# Reshaping a nanobody against GEO12048p1

The surface covered by our nanobody centred on an acidic stretch of strand, bordered by loops and helices. It belonged to GEO12048p1, a protein from Schizophora flies.

Target sequence: MQEAETDPKRTKSYVEEVFRKVQEKPGVEDILIMNHSGVPVKTSMDRQEGLQYACLYDNLREKCQAFLSKMEPAQNLTLLRVRTKYHEVLITPDAKITVLVVQNAKDTFLNIKG

Starting nanobody: QVQLQESGGGLVQAGDSLRLSCTTSGSTVSFSAMGWFRQAPGEEREFGASIYRSGGTDYADSVKGRFTISRDNAKNTVYLQMNSLKAEDTAVYYCAARDPGGPYGDDRYDYWGQGTQVTVSS

Predicted complex (target, then binder):
């Protein structure tokens, strides 16, 4: 149901519900929800960090969509996953917002040192 | 200078409950994670529980369902509620905190408390 996009009160309620659902998943360390302009609307990060994440990762998302528009014009980006040694950043655009999740990388989290 | 101070340890009987507290001072930024670790004599330190800035939590299998980690940001304090304690829970319990932006992992914490002894007699 996508009917909440044009009403600010329904949009705020949707953001709160998404945040709540995401924080319940195991391994979720930080959440950043941003609007279509890449501006943070709710985040668990400190303000400076959240602005940096929003700026850099929304730009990355934009470039990935531009790439797809050239390579696969009939496709839209639904999930961008950036995996590094110790964590993943998941970026999920939807109709009104973009959800960015920083989660631990279970393999790295359970890494056995030799 | 960041400091972590544990309290609430002691001697209890098997089946009892204890609540550990960890108060932090000296930080101007939120920690990306705080957690509790424990070390029994002659053993390596092991992960117990963690709480993240998102509010999410993780637990070691050995304590899941018995221990609960929580946070009171107004008091700069993280708690470990330990229920149904067993003799094998006897250990020194350490509070730990991780700065944002660094490597994640159970043993990748930047700051450590001095530890509090928990002894569970059978």
């Amino acid at each position: 149901m996508q009917e909440a996009e044009t009403d600010p009160k329904r949009t705020k309620s949707y953001v709160e519900e998404v945040f709540r659902k995401v924080q319940e998943k195991p391994g979720v360390e930080d959440i950043l929800i941003m609007n279509h302009s890449g501006v943070p609307v709710k985040t668990s990060m400190d303000r400076q960090e959240g602005l940096q994440y929003a700026c850099l990762y929304d730009n990355l998302r934009e470039k990935c969509q531009a790439f797809l528009s050239k390579m696969e014009p009939a496709q839209n980006l639904t999930l961008l996953r950036v995996r590094t040694k110790y964590h993943e950043v998941l970026i999920t655009p939807d109709a009104k917002i973009t959800v960015l999740v920083v989660q631990n990388a279970k393999d790295t989290f359970l890494n056995i040192k030799g | 200078q960041v400091q972590l101070q544990e309290s609430g340890g002691g001697l209890v009987q098997a089946g009892d409950s204890l609540r550990l507290s960890c108060t932090t001072s000296g930080s101007t930024v939120s920690f990306s994670a705080m957690g509790w670790f424990r070390q029994a004599p002659g053993e390596e330190r092991e992960f117990g529980a963690s709480i993240y800035r998102s509010g999410g939590t993780d637990y070691a299998d050995s304590v899941k369902g018995r221990f609960t980690i929580s946070r009171d940001n107004a008091k700069n304090t993280v708690y470990l509620q330990m229920n149904s304690l067993k003799a094998e829970d006897t250990a020194v319990y350490y509070c730990a905190a991780r700065d944002p932006g660094g490597p994640y992992g159970d043993d990748r914490y930047d700051y450590w408390g001095q530890g509090t002894q928990v002894t569970v007699s059978s």

Every structure and binding effect here was computed, and none was measured. Numbering runs sequentially along each chain, without an antibody scheme. In each round, a script made substitutions in the best binder so far, the working design, and they were carried forward only if the prediction improved.

## Round 1: S54F, D107N

We begin in the binder's CDR2, where Ser54 hydrogen-bonded to the target's Gln23 and the backbone of Val28 and Glu29, and nestled against Val28, Asp30 and Ile31. Asp107, in CDR3, had no steady partner.

With the working design as the baseline, the pair lowered predicted affinity. No reliable pose emerged. Phenylalanine may have been too bulky for the serine's niche.

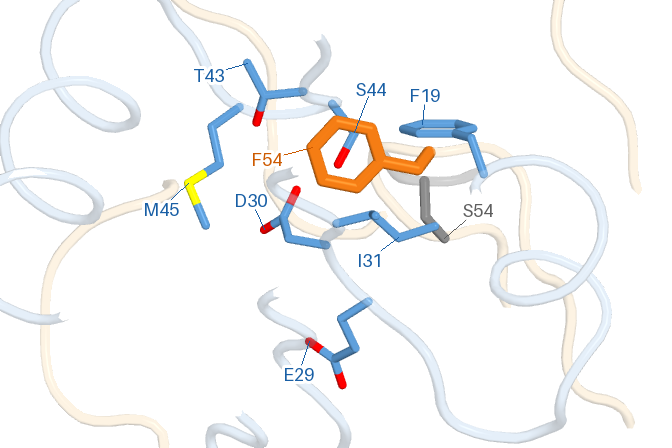
S54F overlaid on the earlier pose near target Asp30 and Ile31, with the old side chain gray, the new one orange and target residues blue. Here and below, any dashes link polar atoms that lie close in one sampled model; the discussion ignores those that don't recur across predictions.

## Round 2: S30W, S54N, R108Y

The binder's Ser54 changed again, along with CDR1's Ser30, which grazed the target's Asp46, and CDR3's Arg108, which held no lasting contact.

Assuming the binder acquired all three, the complex was expected to be far less stable. Its arrangement was uncertain. Asparagine is polar, but perhaps could not reproduce serine's short reach to the target backbone.

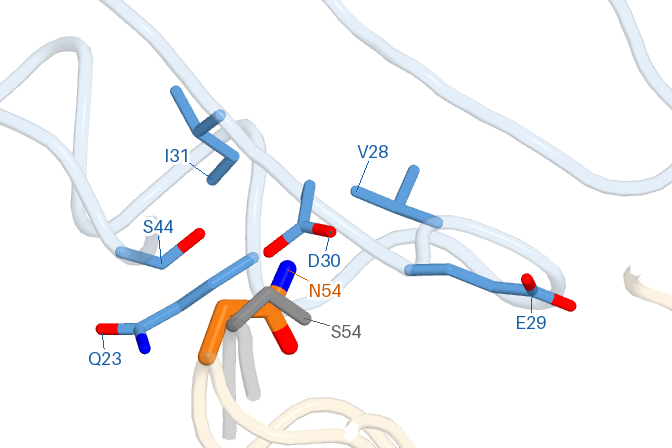
S54N beside target Gln23, Val28 and Asp30.

## Round 3: R53N, S54H, G55S

These were consecutive CDR2 residues. Arg53 formed salt bridges with the target's Asp30 and Glu49, Ser54 lay along its strand, and Gly55 brushed its Gln23.

The model suggested that affinity ended up much lower, and it could not place the binder. Removing a positive charge while enlarging its neighbours probably disrupted the loop's fit.

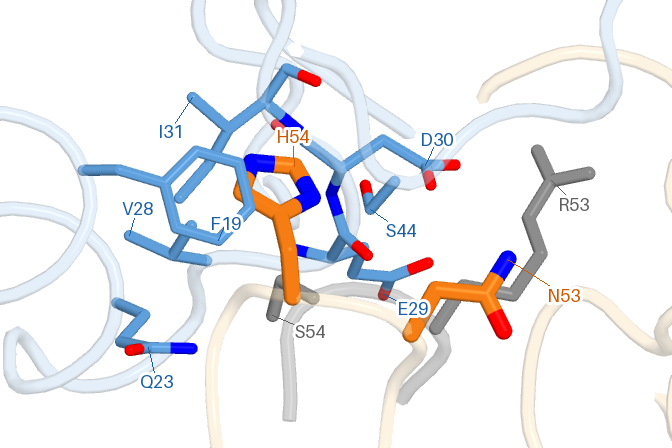
S54H and R53N on the earlier pose, near target Glu29, Asp30 and Ile31.

## Round 4: Y52I, P100L, D107K

The binder's Tyr52, in CDR2, rested on the target's Glu29. In CDR3, Pro100 skimmed the target's Glu49, while Asp107 was unengaged.

Introduced together, the substitutions gave a severely compromised predicted affinity. With no dependable structure, we could only suspect the loss of a flat ring and a loop-stiffening proline.

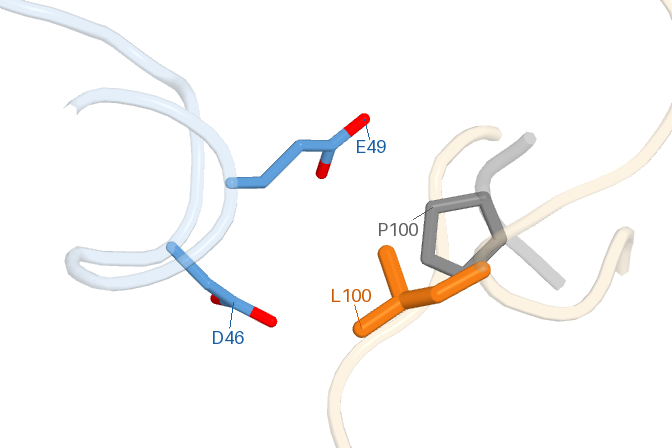
P100L on the earlier pose, near target Asp46 and Glu49.

## Round 5: S30G, P100F, Y104I

The binder's Tyr104, in CDR3, leaned on the target's Glu29 and His87. Ser30 and Pro100 touched the target only lightly.

Against the working design, this set sharply lowered computed affinity. The binding mode was unresolved, and altered loop flexibility was one possible cause.

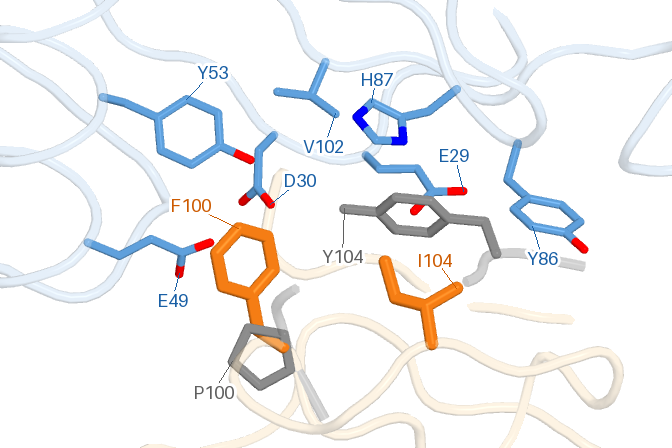
Y104I and P100F on the earlier pose, near target Glu29, Glu49 and His87.

## Round 6: R53S, G55N

Here the binder's salt-bridging Arg53 changed alongside Gly55, at the fringe of the contact.

With both acquired, the complex was predicted to be less stable. Ser53 hydrogen-bonded to the target's Asp30 and Glu29 backbone, while Asn55 still only grazed its Gln23. Neutral hydrogen bonds apparently did not replace charge pairing on this acidic patch.

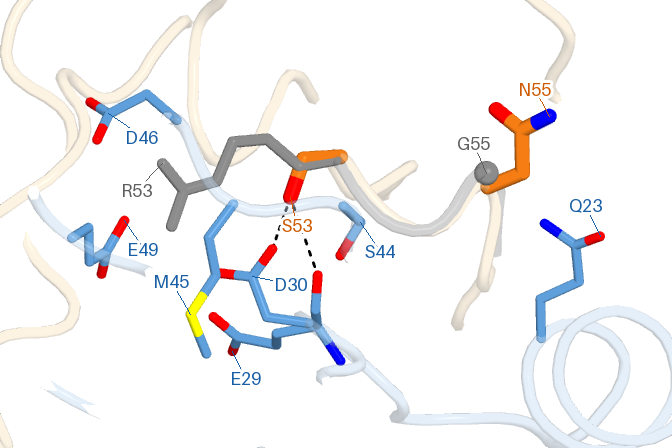
R53S and G55N near target Gln23, Asp30 and Glu49.

## Round 7: Y52H, G105N, D106E

The binder's Tyr52 lay against the target's Glu29, whereas CDR3's Gly105 and Asp106 had no regular partners.

The model suggested lower affinity than before and offered no trustworthy pose. A smaller, more polar ring may have packed less well, although the CDR3 changes could equally have mattered.

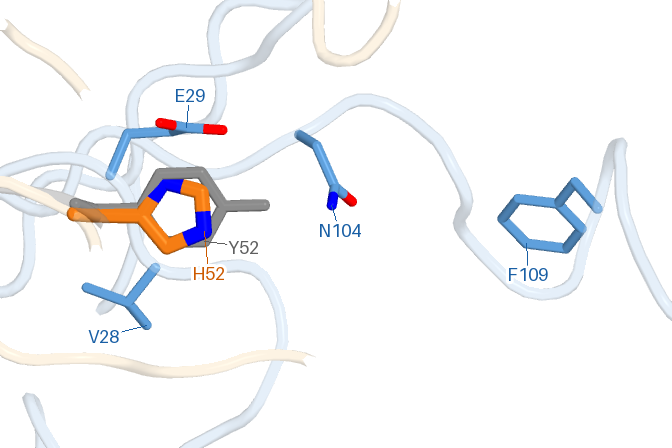
Y52H beside target Val28, Glu29 and Asn104.

## Round 8: A33F, P103L, D106G

The binder's Pro103, in CDR3, sat against the target's Tyr86. Neither Ala33, in CDR1, nor Asp106 made steady contact.

Once introduced, the trio left predicted affinity badly compromised and the docking unclear. Losing a proline and gaining a glycine may have loosened CDR3.

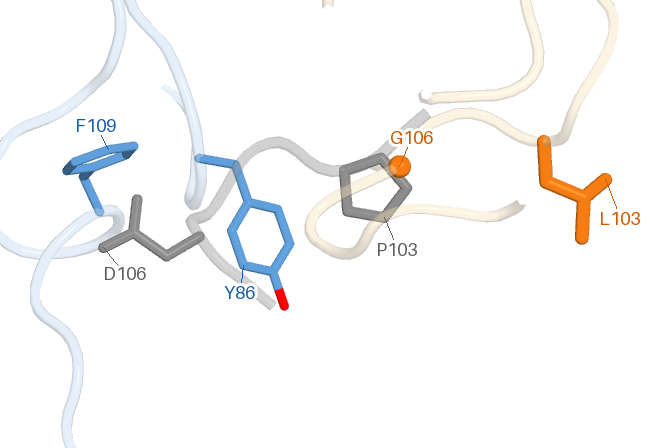
P103L and D106G on the earlier pose, near target Tyr86 and Phe109.

## Round 9: R53N, D58S, G105A

In the binder, Arg53 paired with target acids, CDR2's Asp58 hydrogen-bonded to the target's Asn104, and Gly105 was free.

Relative to baseline, these substitutions greatly lowered modelled affinity. No clear pose remained, and the missing arginine was again a suspect.

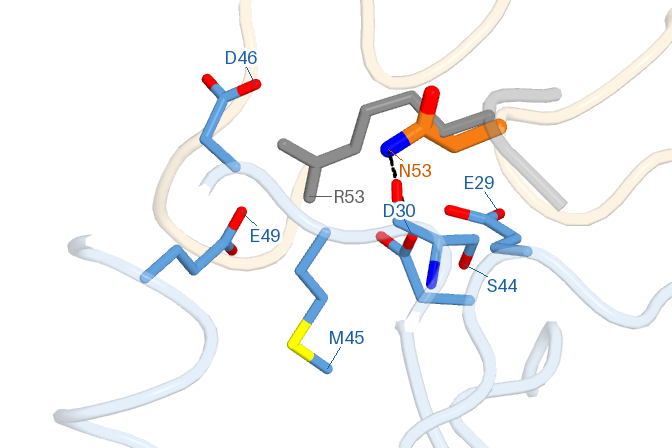
R53N near target Asp30, Asp46 and Glu49.

## Round 10: S54D, P100F, D107N

The binder's Ser54 sat against the target's Asp30, Pro100 just reached its Glu49, and Asp107 had no stable contact.

Given these changes, the complex was expected to be much less stable. The geometry was uncertain, but an aspartate beside the target's acids would plausibly be repelled.

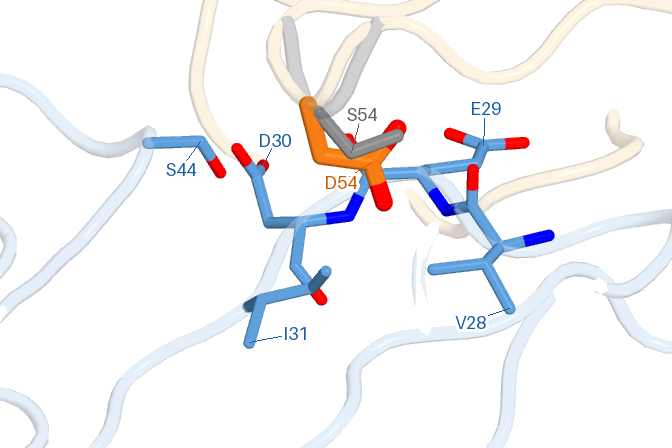
S54D on the earlier pose, near target Glu29, Asp30 and Ile31.

## Round 11: Y52L, R53I, D107N

The binder's Tyr52 and Arg53 covered the target's Glu29 and Asp30, with Asp107 uninvolved.

The model put affinity far lower than before, without settling on a pose. Aliphatic side chains offered no charge or hydrogen bonds to those carboxylates, a likely cost.

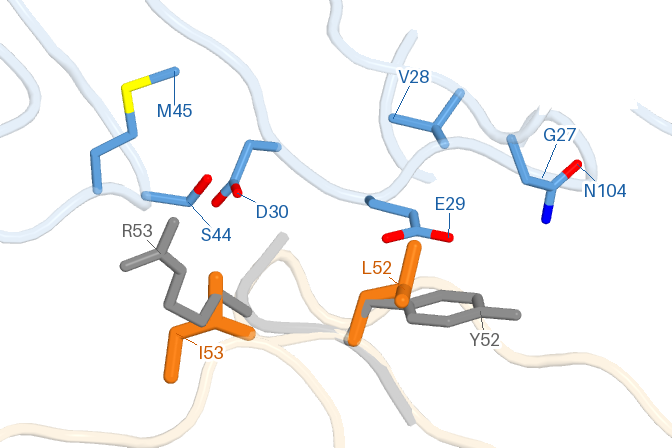
R53I and Y52L on the earlier pose, near target Val28, Glu29 and Asp30.

## Round 12: S54Y, Y104V

Both binder positions met the target's Glu29, Ser54 through its backbone and Tyr104 by packing, which extended to the target's His87.

Introducing the pair heavily compromised predicted affinity. The binder could not be positioned reliably, consistent with crowding at its position 54.

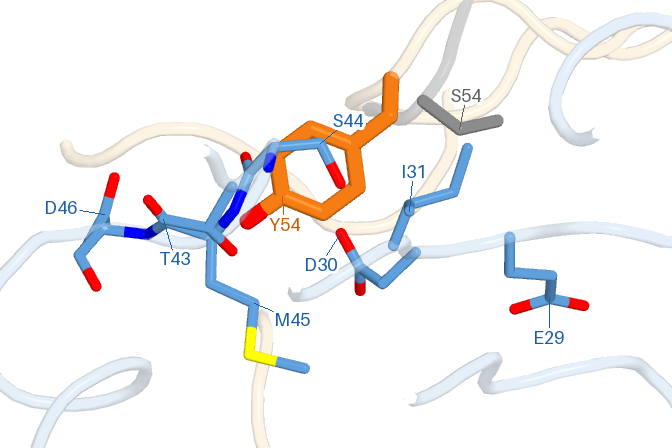
S54Y on the earlier pose, near target Asp30, Ile31 and Ser44.

## Round 13: R53Y, S54D

The binder's Arg53 and Ser54 supplied CDR2's salt bridges and backbone bonding to the acidic strand.

Compared with the working design, the pair lowered computed affinity steeply, leaving no credible pose. Removing a positive charge and adding a negative one probably opposed this surface twice over.

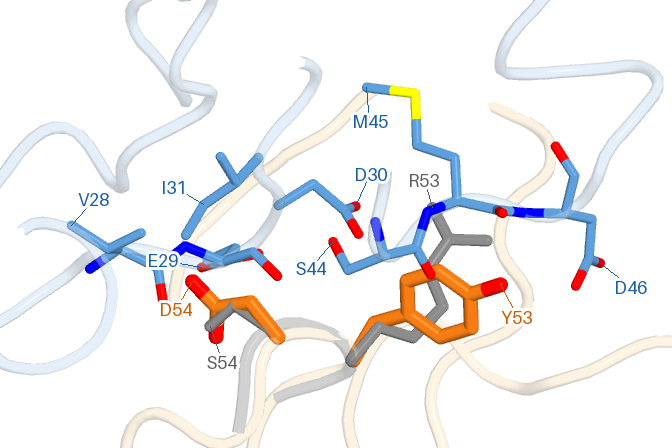
R53Y and S54D on the earlier pose, near target Glu29, Asp30 and Asp46.

## Round 14: S30T, Y104L

The binder's Ser30 scarcely reached the target's Asp46, while Tyr104 rested on its Glu29 and His87.

Assuming the binder acquired both, the complex was predicted to be more stable, so this became the working design. Thr30 hydrogen-bonded to the target's Asp46 through both backbone and side chain, whereas Leu104 held no steady contact. Threonine's branching may have steadied the hydroxyl, although neither substitution was tested alone.

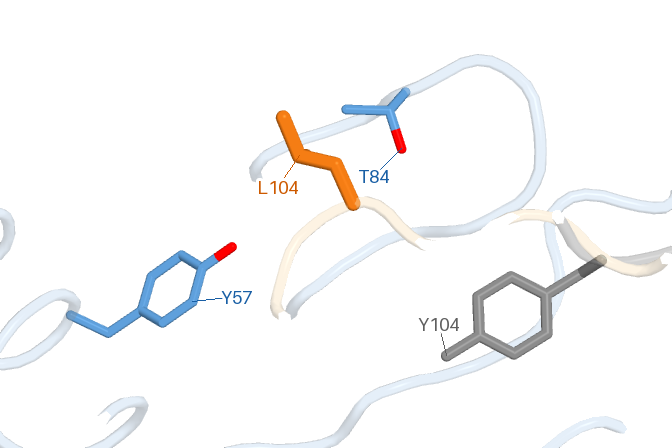
Y104L near target Tyr57 and Thr84, with the old binder laid onto the new pose.

## Round 15: A33F, Y52F

The binder's Ala33 had no consistent partner, and Tyr52 still lay on the target's Glu29.

The model suggested much lower affinity and gave no firm pose. Bulk at binder position 33 may have disturbed the neighbouring loops, echoing round 8.

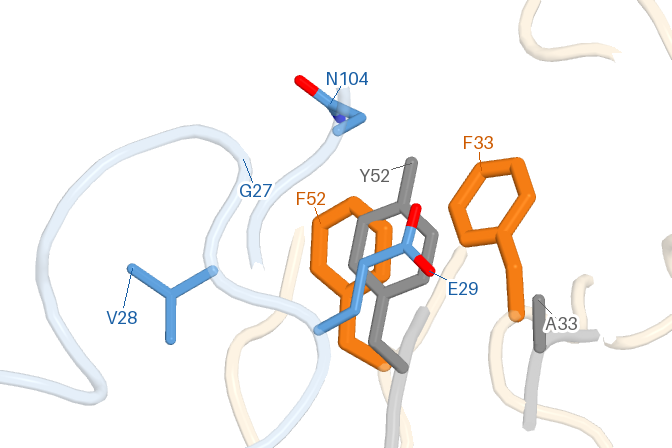
Y52F and A33F, with target Gly27, Val28 and Glu29.

## Round 16: T30I, Y52R, L104F

The binder's Thr30 bonded to the target's Asp46, Tyr52 packed against its Glu29, and Leu104 lacked a steady partner.

Brought in together, the three gave a greatly compromised predicted affinity and an undetermined pose. Isoleucine lacked threonine's hydroxyl, which may have contributed.

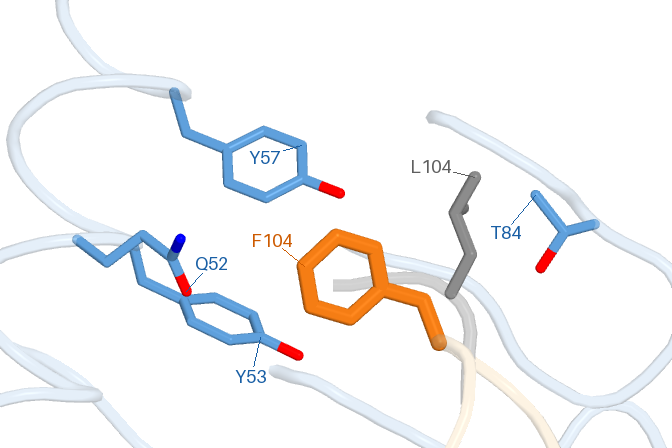
L104F on the earlier pose, near target Tyr53, Tyr57 and Thr84.

## Round 17: Y52F, L104F

The binder's Tyr52, on the target's Glu29, lost its hydroxyl, and the unengaged Leu104 became aromatic.

From the working design's baseline, this pair lowered predicted affinity drastically. No convincing pose appeared, and the earlier contacts did not explain so large a drop.

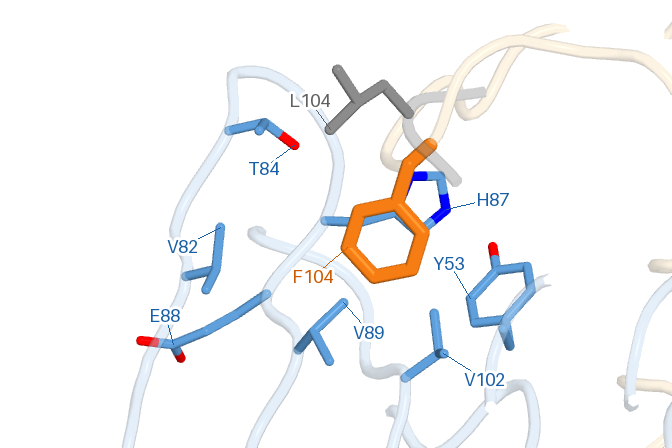
L104F on the earlier pose, near target Tyr53, Thr84 and His87.

## Round 18: F31P, Y52F, Y109K

The binder's Tyr52 contacted the target's Glu29, while CDR1's Phe31 and CDR3's Tyr109 had no lasting partners.

With all three acquired, the complex was expected to be far more stable, and they were kept. The pose shifted, and Phe52 spread across the target's Gly27, Val28 and Glu29. The binder's Ser32 gained a hydrogen bond to target Glu29, Arg53 a salt bridge to target Asp46, and Pro103 packing against target Leu56. The binder's Asp58 lost a bond to the target's Gly27 backbone.

Pro31 and Lys109 made no steady contacts, but may have acted through loop shape or overall charge. Because Y52F also appeared in two much poorer variants, the gain seemed to depend on the combination.

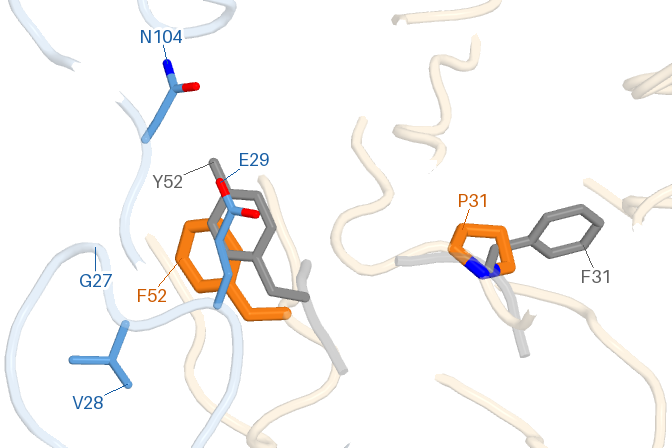
Y52F and F31P, with target Gly27, Val28 and Glu29.

## The final design

The best design carried S30T, F31P, Y52F, Y104L and Y109K. Its interface was confidently modelled, and its predicted affinity far exceeded the starting nanobody's.

Final sequence: QVQLQESGGGLVQAGDSLRLSCTTSGSTVTPSAMGWFRQAPGEEREFGASIFRSGGTDYADSVKGRFTISRDNAKNTVYLQMNSLKAEDTAVYYCAARDPGGPLGDDRKDYWGQGTQVTVSS

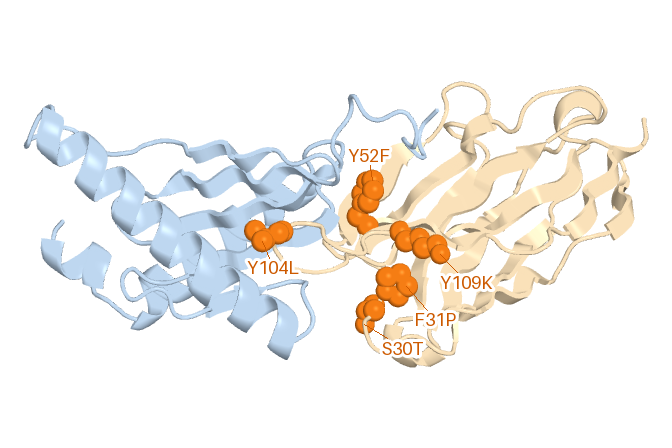
The whole final complex, with the target pale blue, the binder pale orange and side chains that differ from the start as orange spheres.

## What this target wants

The predictions favored positive charge facing the target's acids. The binder's Arg53 paired with target Asp30, Asp46 and Glu49, while Arg98 and Arg108 paired with target Glu29. They also favored small hydroxyl side chains on the binder: Ser54 against the target's strand, Thr30 at its Asp46 and Ser32 at its Glu29.

Packing came from the binder's aromatic Phe52 over target residues 27 to 29, Pro103 against target Tyr53 and Leu56, and framework Phe37 against target Ile112. The backbones of binder Pro103 and Gly105 bonded to the target's His87.

The predictions argued against replacing the binder's Arg53, putting bulk or negative charge at position 54, and placing phenylalanine at 33, 100 or 104. Since substitutions always came in groups, each of these cautions remained an inference.